User: The target is an ArsR family transcriptional regulator.

Target sequence: MNDYKNQILEILKNSEQPMDVEKIREAAGIGNWNTALKHLLELKLQGIIEGQKTTKSWVFWIKKEASER

Starting antibody Fv, each chain numbered sequentially: VH: EVQLVESGGALVQPGRSLRLSCAASGFTFSDSTMHWVRQAPGKGLEWVSGISSEGRVTGYADSVKGRFTISRDNAKNSLYLQVNSLRAEDTALYYCVKDKKGFDEVTDLLVVLYYWGQGTLVTVSS VL: DIVMTQFPLSLPVTPGEPASISCRSSQSVTFNPLMSFVDWYLQKPGQSPQLLIYLASNRASGVPDRFSGSGSGTDFTLKISRVEAEDVGVYYCMQDLDPQTFGQGTRLEIK

Backbone model:
Amino acid sequence: MNDYKNQILEILKNSEQPMDVEKIREAAGIGNWNTALKHLLELKLQGIIEGQKTTKSWVFWIKKEASER
Amino acid sequence: EVQLVESGGALVQPGRSLRLSCAASGFTFSDSTMHWVRQAPGKGLEWVSGISSEGRVTGYADSVKGRFTISRDNAKNSLYLQVNSLRAEDTALYYCVKDKKGFDEVTDLLVVLYYWGQGTLVTVSS
Amino acid sequence: DIVMTQFPLSLPVTPGEPASISCRSSQSVTFNPLMSFVDWYLQKPGQSPQLLIYLASNRASGVPDRFSGSGSGTDFTLKISRVEAEDVGVYYCMQDLDPQTFGQGTRLEIK
Repeated sequence: MNDYKNQILEILKNSEQPMDVEKIREAAGIGNWNTALKHLLELKLQGIIEGQKTTKSWVFWIKKEASER
Repeated sequence: EVQLVESGGALVQPGRSLRLSCAASGFTFSDSTMHWVRQAPGKGLEWVSGISSEGRVTGYADSVKGRFTISRDNAKNSLYLQVNSLRAEDTALYYCVKDKKGFDEVTDLLVVLYYWGQGTLVTVSS
Repeated sequence: DIVMTQFPLSLPVTPGEPASISCRSSQSVTFNPLMSFVDWYLQKPGQSPQLLIYLASNRASGVPDRFSGSGSGTDFTLKISRVEAEDVGVYYCMQDLDPQTFGQGTRLEIK
């Protein structure tokens, strides 16, 4: 897993709510928006994170709340 | 309607500096990714630099790294490019470019170079 | 950086005839069949570039349906089914995955 994917996971683990691509890439320091989206979609396809299209953007999160509480 | 108006281009000697500006209107500037793209006279297009909506992330083409600095002032709806240590090969028309983000019913819209200004000309000549 | 190579670089066309422009990337720019990160632009004489096609095959708003895009992986094509005089200009492909890079341009002229 590359540095960007590790940084994305750290950001999502610490987030109280789903985050859109722009906020994730700013927090992770990823310069290209489509590169950030590609990494996020790869993590989603691997089942590591959840993601959903909305009318405004893609939003992503980690599905861990139910297993811990 | 989106409007992007560039300014600050000039005729300068090598080694000098300029500050290019882009005045934006017709959209929420603070929600947009912004870019500079240049075109040397009679030549093709070259992406130069990009900046995220809050300005926390920037990118540069290898040809300008260390010499050019992109910035934005979201309160003034303005994008900037500080161009230092100018060389003859930096001679070009510099375009301010806005993304278009949003999802439609059929496809995701992932276009980062959607709206283009008219350009401002930088000529570097000894 | 991903290199985008266009061919041909010059394309004289008789009005009413079809035209085809190819673009090859130095590495894959396709995530899935619906998400190839290639856009096509037209720069008409004396004008700023305008978007024609995004994500390899989607026409931008207001672009006539005689323009179509196709391709995946590393090979992409822009087609004009019936060239009109207003289509004169330089066509650029661009990838938008790494630092954005453009092809060299294809100059379309009426002969």

All structures and binding changes here are computed, with no measurement to confirm them.

Do H:E54->R, H:L109->N and H:L110->I raise, lower or preserve predicted binding?

Reply: They raise it, and this variant becomes the running best. In CDR-H2, H:E54 sits beside the like-charged target E26, whereas arginine forms a salt bridge, plausibly turning repulsion into attraction. In CDR-H3, H:N109 gains contact with target S57 and W58, and H:I110 keeps leucine's contact with W33. No single edit can be credited.

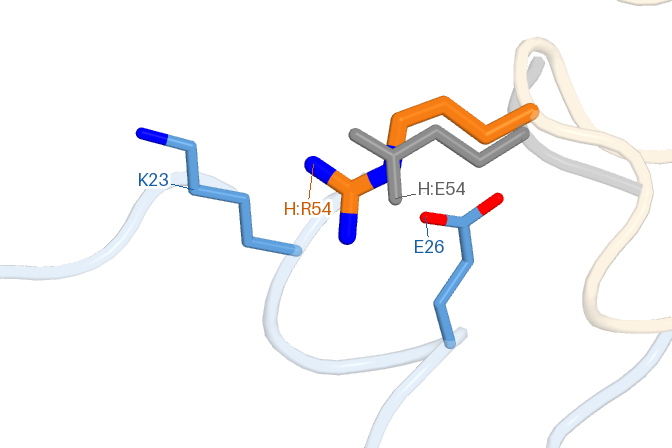
H:E54->R near target K23 and E26, with the old side chain gray, the new orange and target residues blue, as in all close-ups. Throughout, dashed lines are the polar contacts of just the one model drawn; the description keeps to bonds found in a majority of the models.

User: Is the variant with H:S53->N, H:V106->T and L:L97->I predicted to be stronger or weaker than the running best?

Reply: Much weaker, with no reliable placement on the target. In the running best, H:S53 hydrogen-bonds to target E22, H:V106 grazes K53 and L:L97 rests against N34. Asparagine may fit the serine's site poorly, but the cause is unresolved.

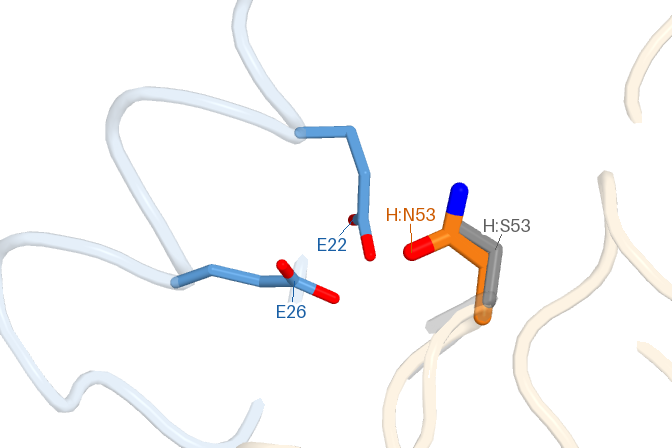
H:S53->N near target E22 and E26.

User: How does H:R56->N with L:F31->M and L:L97->D rank against the running best?

Reply: The running best is predicted to bind far more strongly. The original residues lie against target E26, K38 and N34, respectively. The variant's position is uncertain, so a penalty for replacing the nonpolar L:L97 with a charge is only a guess.

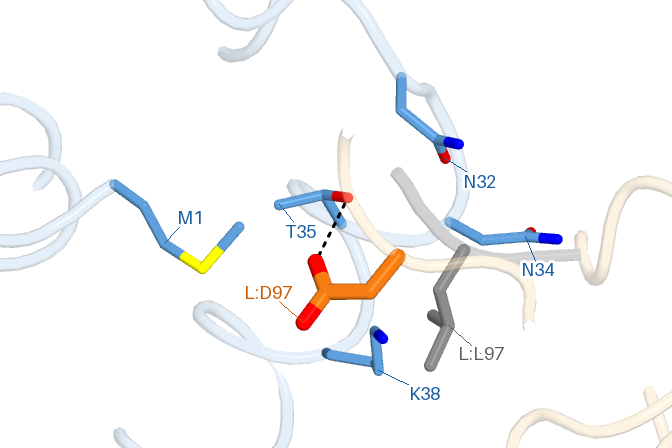
L:L97->D near target N32, N34, T35 and K38.

User: Is the binder improved by H:R56->S, H:D99->E and H:K101->H?

Reply: It is predicted to be, and these edits carry forward. H:S56 hydrogen-bonds to target E26, where arginine only packed, and H:E99 now brushes W33. H:K101 only skims target K56, while histidine packs against W33 and hydrogen-bonds to it. A polar ring plausibly suits tryptophan, though the gain belongs to the set.

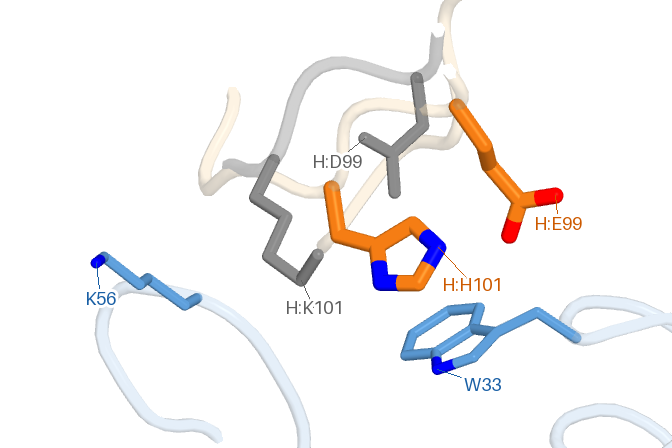
H:K101->H and H:D99->E near target W33 and K56.

User: Do H:S52->H, L:F31->W and L:D96->F improve predicted affinity?

Reply: No, it drops sharply, and the model finds no convincing arrangement. H:S52 normally hydrogen-bonds to target E26, L:D96 hydrogen-bonds to N32 and N34, and L:F31 lies against K38, L41 and E42. Every replacement is larger, so crowding is possible.

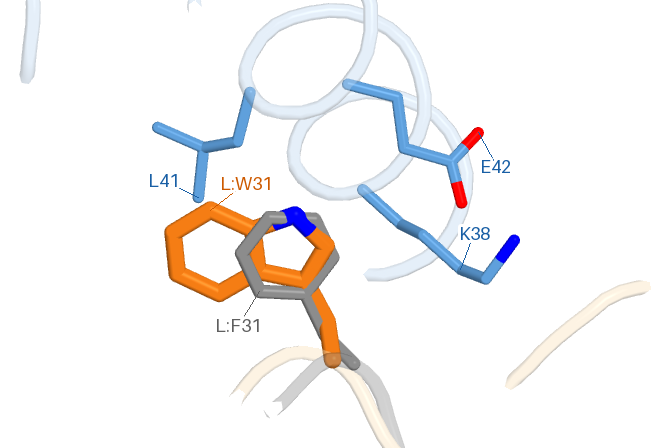
L:F31->W near target K38, L41 and E42.

User: What does L:Q100->Y do to predicted binding?

Reply: It lowers it. Glutamine and tyrosine both just graze target N32 from CDR-L3, so the contacts don't explain the loss.

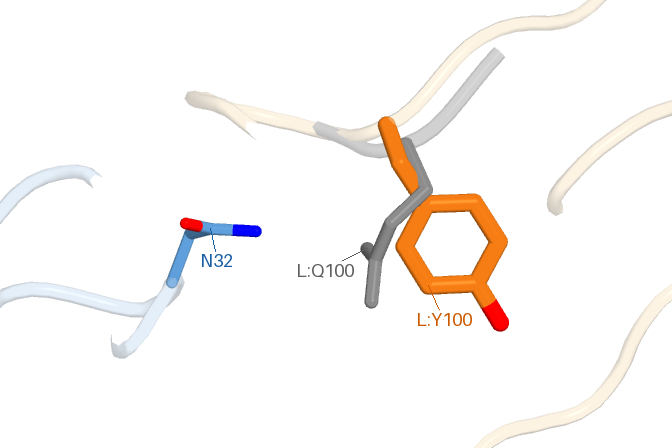
L:Q100->Y near target N32.

User: Do H:T33->E, H:S53->K and H:E99->Q make a stronger or weaker binder?

Reply: A far weaker one, by prediction. H:E33 trades threonine's hydrogen bond to target R25 for a salt bridge, and H:Q99 brushes N32 and N34 instead of W33. But H:K53 loses serine's hydrogen bonds to E22, while H:S52 and the H:R54 backbone lose theirs to E26. Complementary charges apparently cannot make up for disturbing this network.

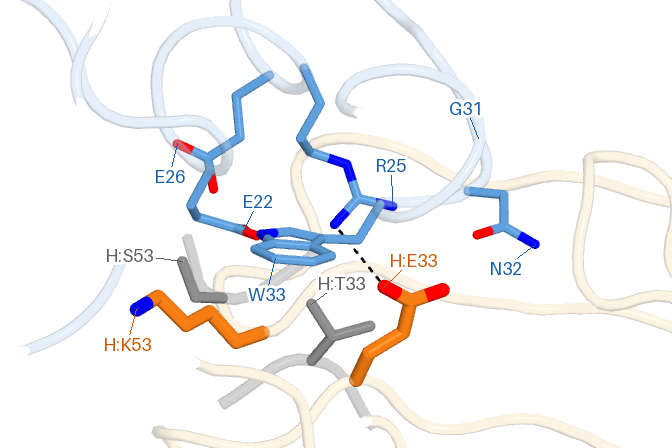
H:T33->E and H:S53->K near target E22, R25 and E26.

User: Which ranks higher, the running best or the variant with H:S52->Y, L:D96->R and L:L97->I?

Reply: The running best, by a wide predicted margin. The variant has no dependable pose. Tyrosine may crowd the H:S52 site at target E26, and arginine reverses the charge of L:D96 at N32 and N34, where L:L97 also packs. Their separate effects are unknown.

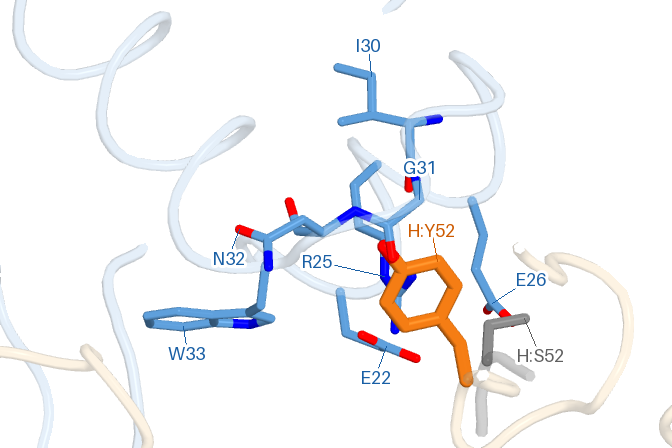
H:S52->Y near target E22, R25 and E26, with the variant laid onto the earlier design's pose.

User: Does H:D108->Y improve the binder?

Reply: No, predicted binding worsens. The aspartate makes a salt bridge and a backbone hydrogen bond with K53 on a target strand. Tyrosine only skims L37, K53 and W58. Nearby CDR-H3 residues gain contacts, but H:S52 loses E26, suggesting that the charge pair helps position the whole binder.

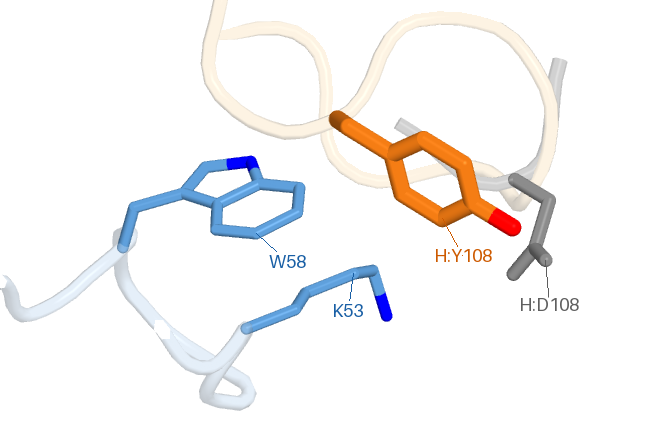
H:D108->Y near target K53 and W58, with the old binder laid onto the new pose.

User: Is affinity expected to improve with H:T33->S?

Reply: Yes, it improves, and this variant becomes the running best. In CDR-H1, serine keeps threonine's hydrogen bond to target R25 and adds one to E22. Shedding the methyl group may let the hydroxyl reach both helix residues. L:F31 also gains contact with target L45, and L:D98 with G31.

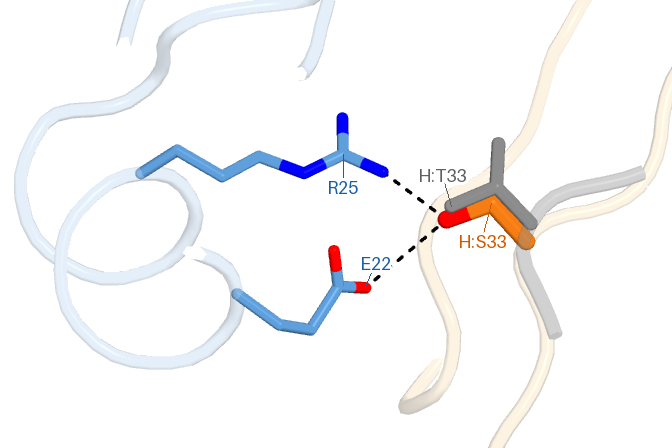
H:T33->S near target E22 and R25.

User: Do L:T30->L, L:D96->F and L:Q100->Y raise, lower or preserve binding?

Reply: They lower it greatly in the prediction. L:L30 gains a backbone hydrogen bond to target K38, and L:Y100 hydrogen-bonds to N32. However, L:F96 bonds to N32 and N34 only through backbone, lacking aspartate's carboxylate, and L:F31 loses E42 and L45. Those losses may outweigh the new bonds.

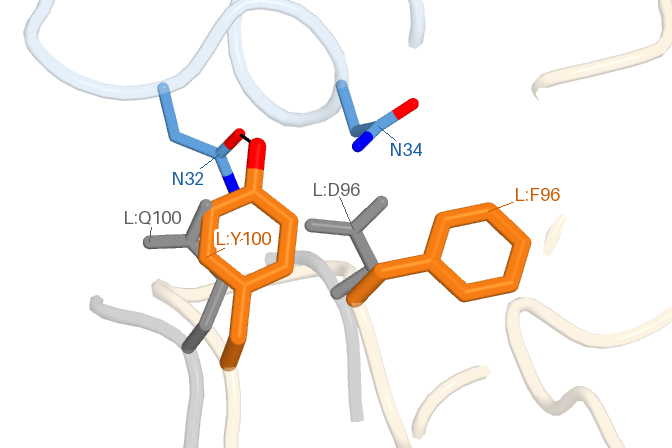
L:D96->F and L:Q100->Y near target N32 and N34.

User: Is the variant with H:R54->H, H:I110->A and L:D98->Y stronger or weaker?

Reply: It is modelled as weaker. H:H54 hydrogen-bonds to target E26 but lacks arginine's salt bridge. H:I110 packs against W33, K56, S57 and W58, whereas alanine makes only glancing contacts. L:Y98 keeps most of aspartate's contacts along G31, N32 and T35. The lost charge and bulk are plausible causes, though neither is isolated.

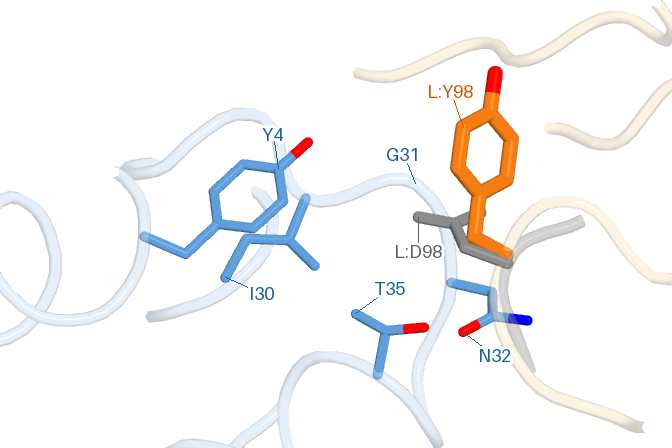
L:D98->Y near target G31, N32 and T35.

User: How does H:T107->A rank against the running best?

Reply: The running best is predicted to bind much more strongly. Neither residue steadily touches the target, yet H:S33 loses its hydrogen bond to E22 and the H:R54 backbone its bond to E26, while CDR-H3 gains contacts at W33 and N34. Threonine may help shape that loop, but direct contacts offer no explanation.

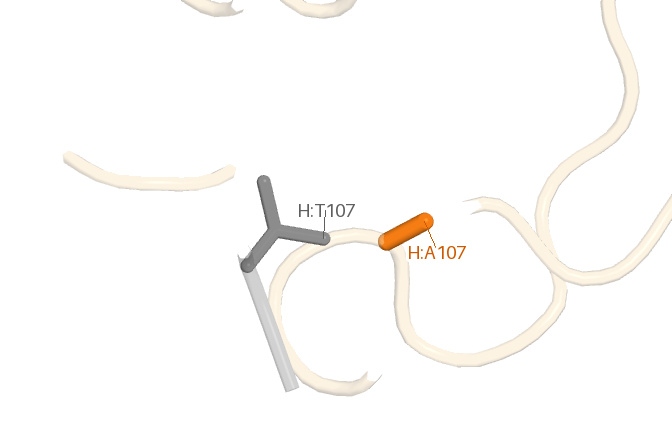
H:T107->A, with the old binder laid onto the new pose and no target residue close enough to draw.

User: Is the binder improved by L:Q100->Y now that it carries H:S33?

Reply: No, predicted binding worsens greatly. Tyrosine again only brushes target N32, as glutamine does. L:F31 trades E42 and L45 for K38, and H:V112 loses N34, hinting at an indirect effect on how the binder sits.

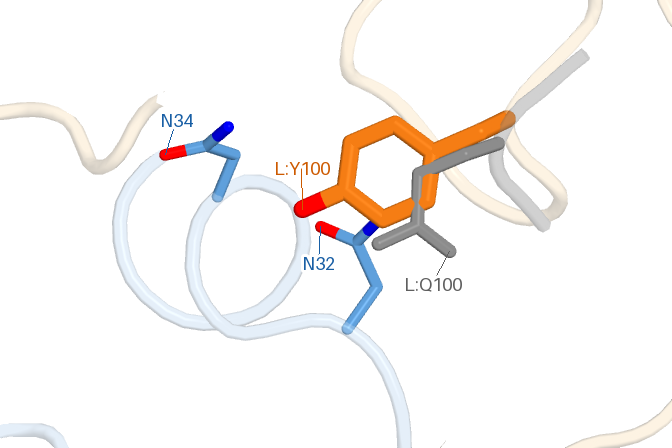
L:Q100->Y near target N32 and N34.

User: Does combining H:D108->Y, L:D96->F and L:Q100->Y improve affinity?

Reply: No, predicted affinity falls steeply, and the variant cannot be placed with confidence. It removes the carboxylates that engage target K53 and the N32/N34 pair, and includes a tyrosine at L:100 that is already unfavorable alone.

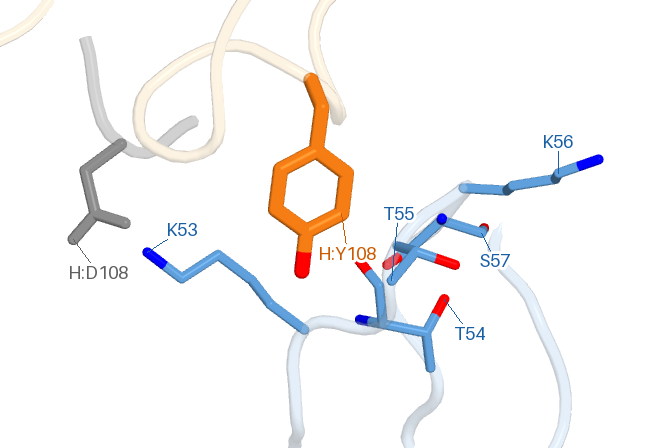
H:D108->Y near target K53 through S57, with the variant laid onto the earlier design's pose.

User: What does H:D108->Y alone do to binding in the H:S33 background?

Reply: It lowers predicted binding greatly. This time tyrosine packs against target K53, S57 and W58 and hydrogen-bonds to the S57 backbone. Still, the salt bridge is gone, H:S33 loses its bond to E22, and H:S52 loses E26. Extra packing here seems a poor substitute for the charge pair.

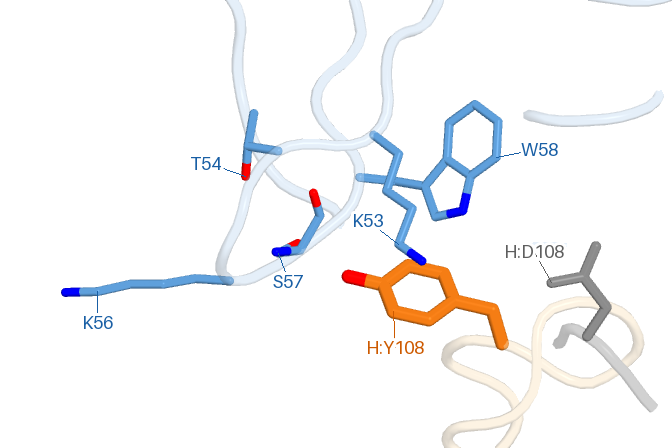
H:D108->Y near target K53, S57 and W58, with the old binder laid onto the new pose.

User: Does H:V57->Y give a stronger or weaker binder?

Reply: A weaker one, by prediction. Valine rests against target E26 and G29, while tyrosine lies along the G29, I30 and G31 loop. H:E99 gains a salt bridge to R25 but nears the like-charged E22, and both H:S33 and H:S53 lose their hydrogen bonds to E22. The larger ring may displace these serines.

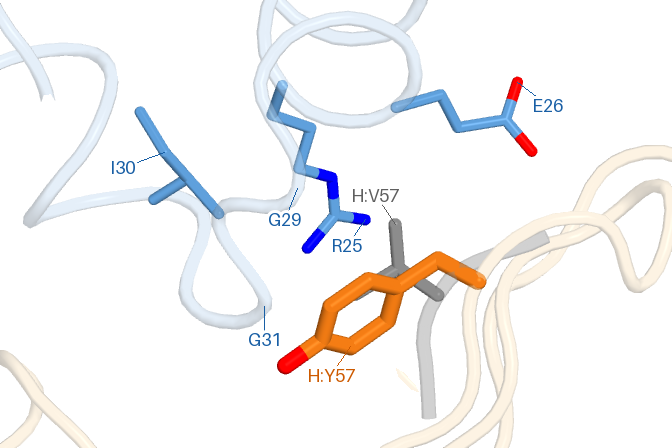
H:V57->Y near target E26, G29, I30 and G31.

User: Which design is best overall, and what does this target want?

Reply: The best carries H:T33->S, H:E54->R, H:R56->S, H:D99->E, H:K101->H, H:L109->N and H:L110->I, with the light chain unchanged. It is predicted to bind far better than the start, with moderate confidence in its interface.

Final sequence: VH: EVQLVESGGALVQPGRSLRLSCAASGFTFSDSSMHWVRQAPGKGLEWVSGISSRGSVTGYADSVKGRFTISRDNAKNSLYLQVNSLRAEDTALYYCVKEKHGFDEVTDNIVVLYYWGQGTLVTVSS VL: DIVMTQFPLSLPVTPGEPASISCRSSQSVTFNPLMSFVDWYLQKPGQSPQLLIYLASNRASGVPDRFSGSGSGTDFTLKISRVEAEDVGVYYCMQDLDPQTFGQGTRLEIK

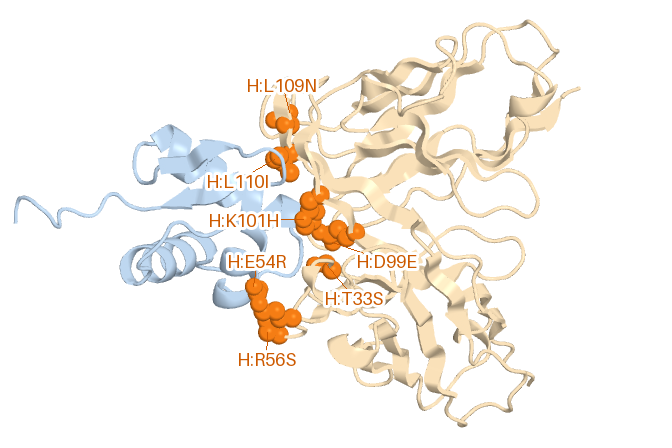
The final complex, with the target pale blue, the binder pale orange and side chains that differ from the start as orange spheres.

At the target helix bearing E22, R25 and E26, the predictions favor small hydroxyl side chains at H:33, H:52 and H:53, a positive charge at H:54 and a compact valine at H:57. Around target W33 and W58, they favor histidine at H:101 and nonpolar bulk at H:110. Target K53 is best served by aspartate at H:108. On the light chain, they favor keeping L:D96 and L:L97 at the N32/N34 site, and L:F31 against L41, E42 and L45.

The clearest preferences, from single edits, are for serine at H:33 and against tyrosine at H:57, H:108 or L:100 and alanine at H:107. The rest come from grouped edits and modelled contacts. Overall, the predictions disfavor bulky replacements for the small polar anchors, and new contacts that come at the expense of the hydrogen bonds to target E22 and E26.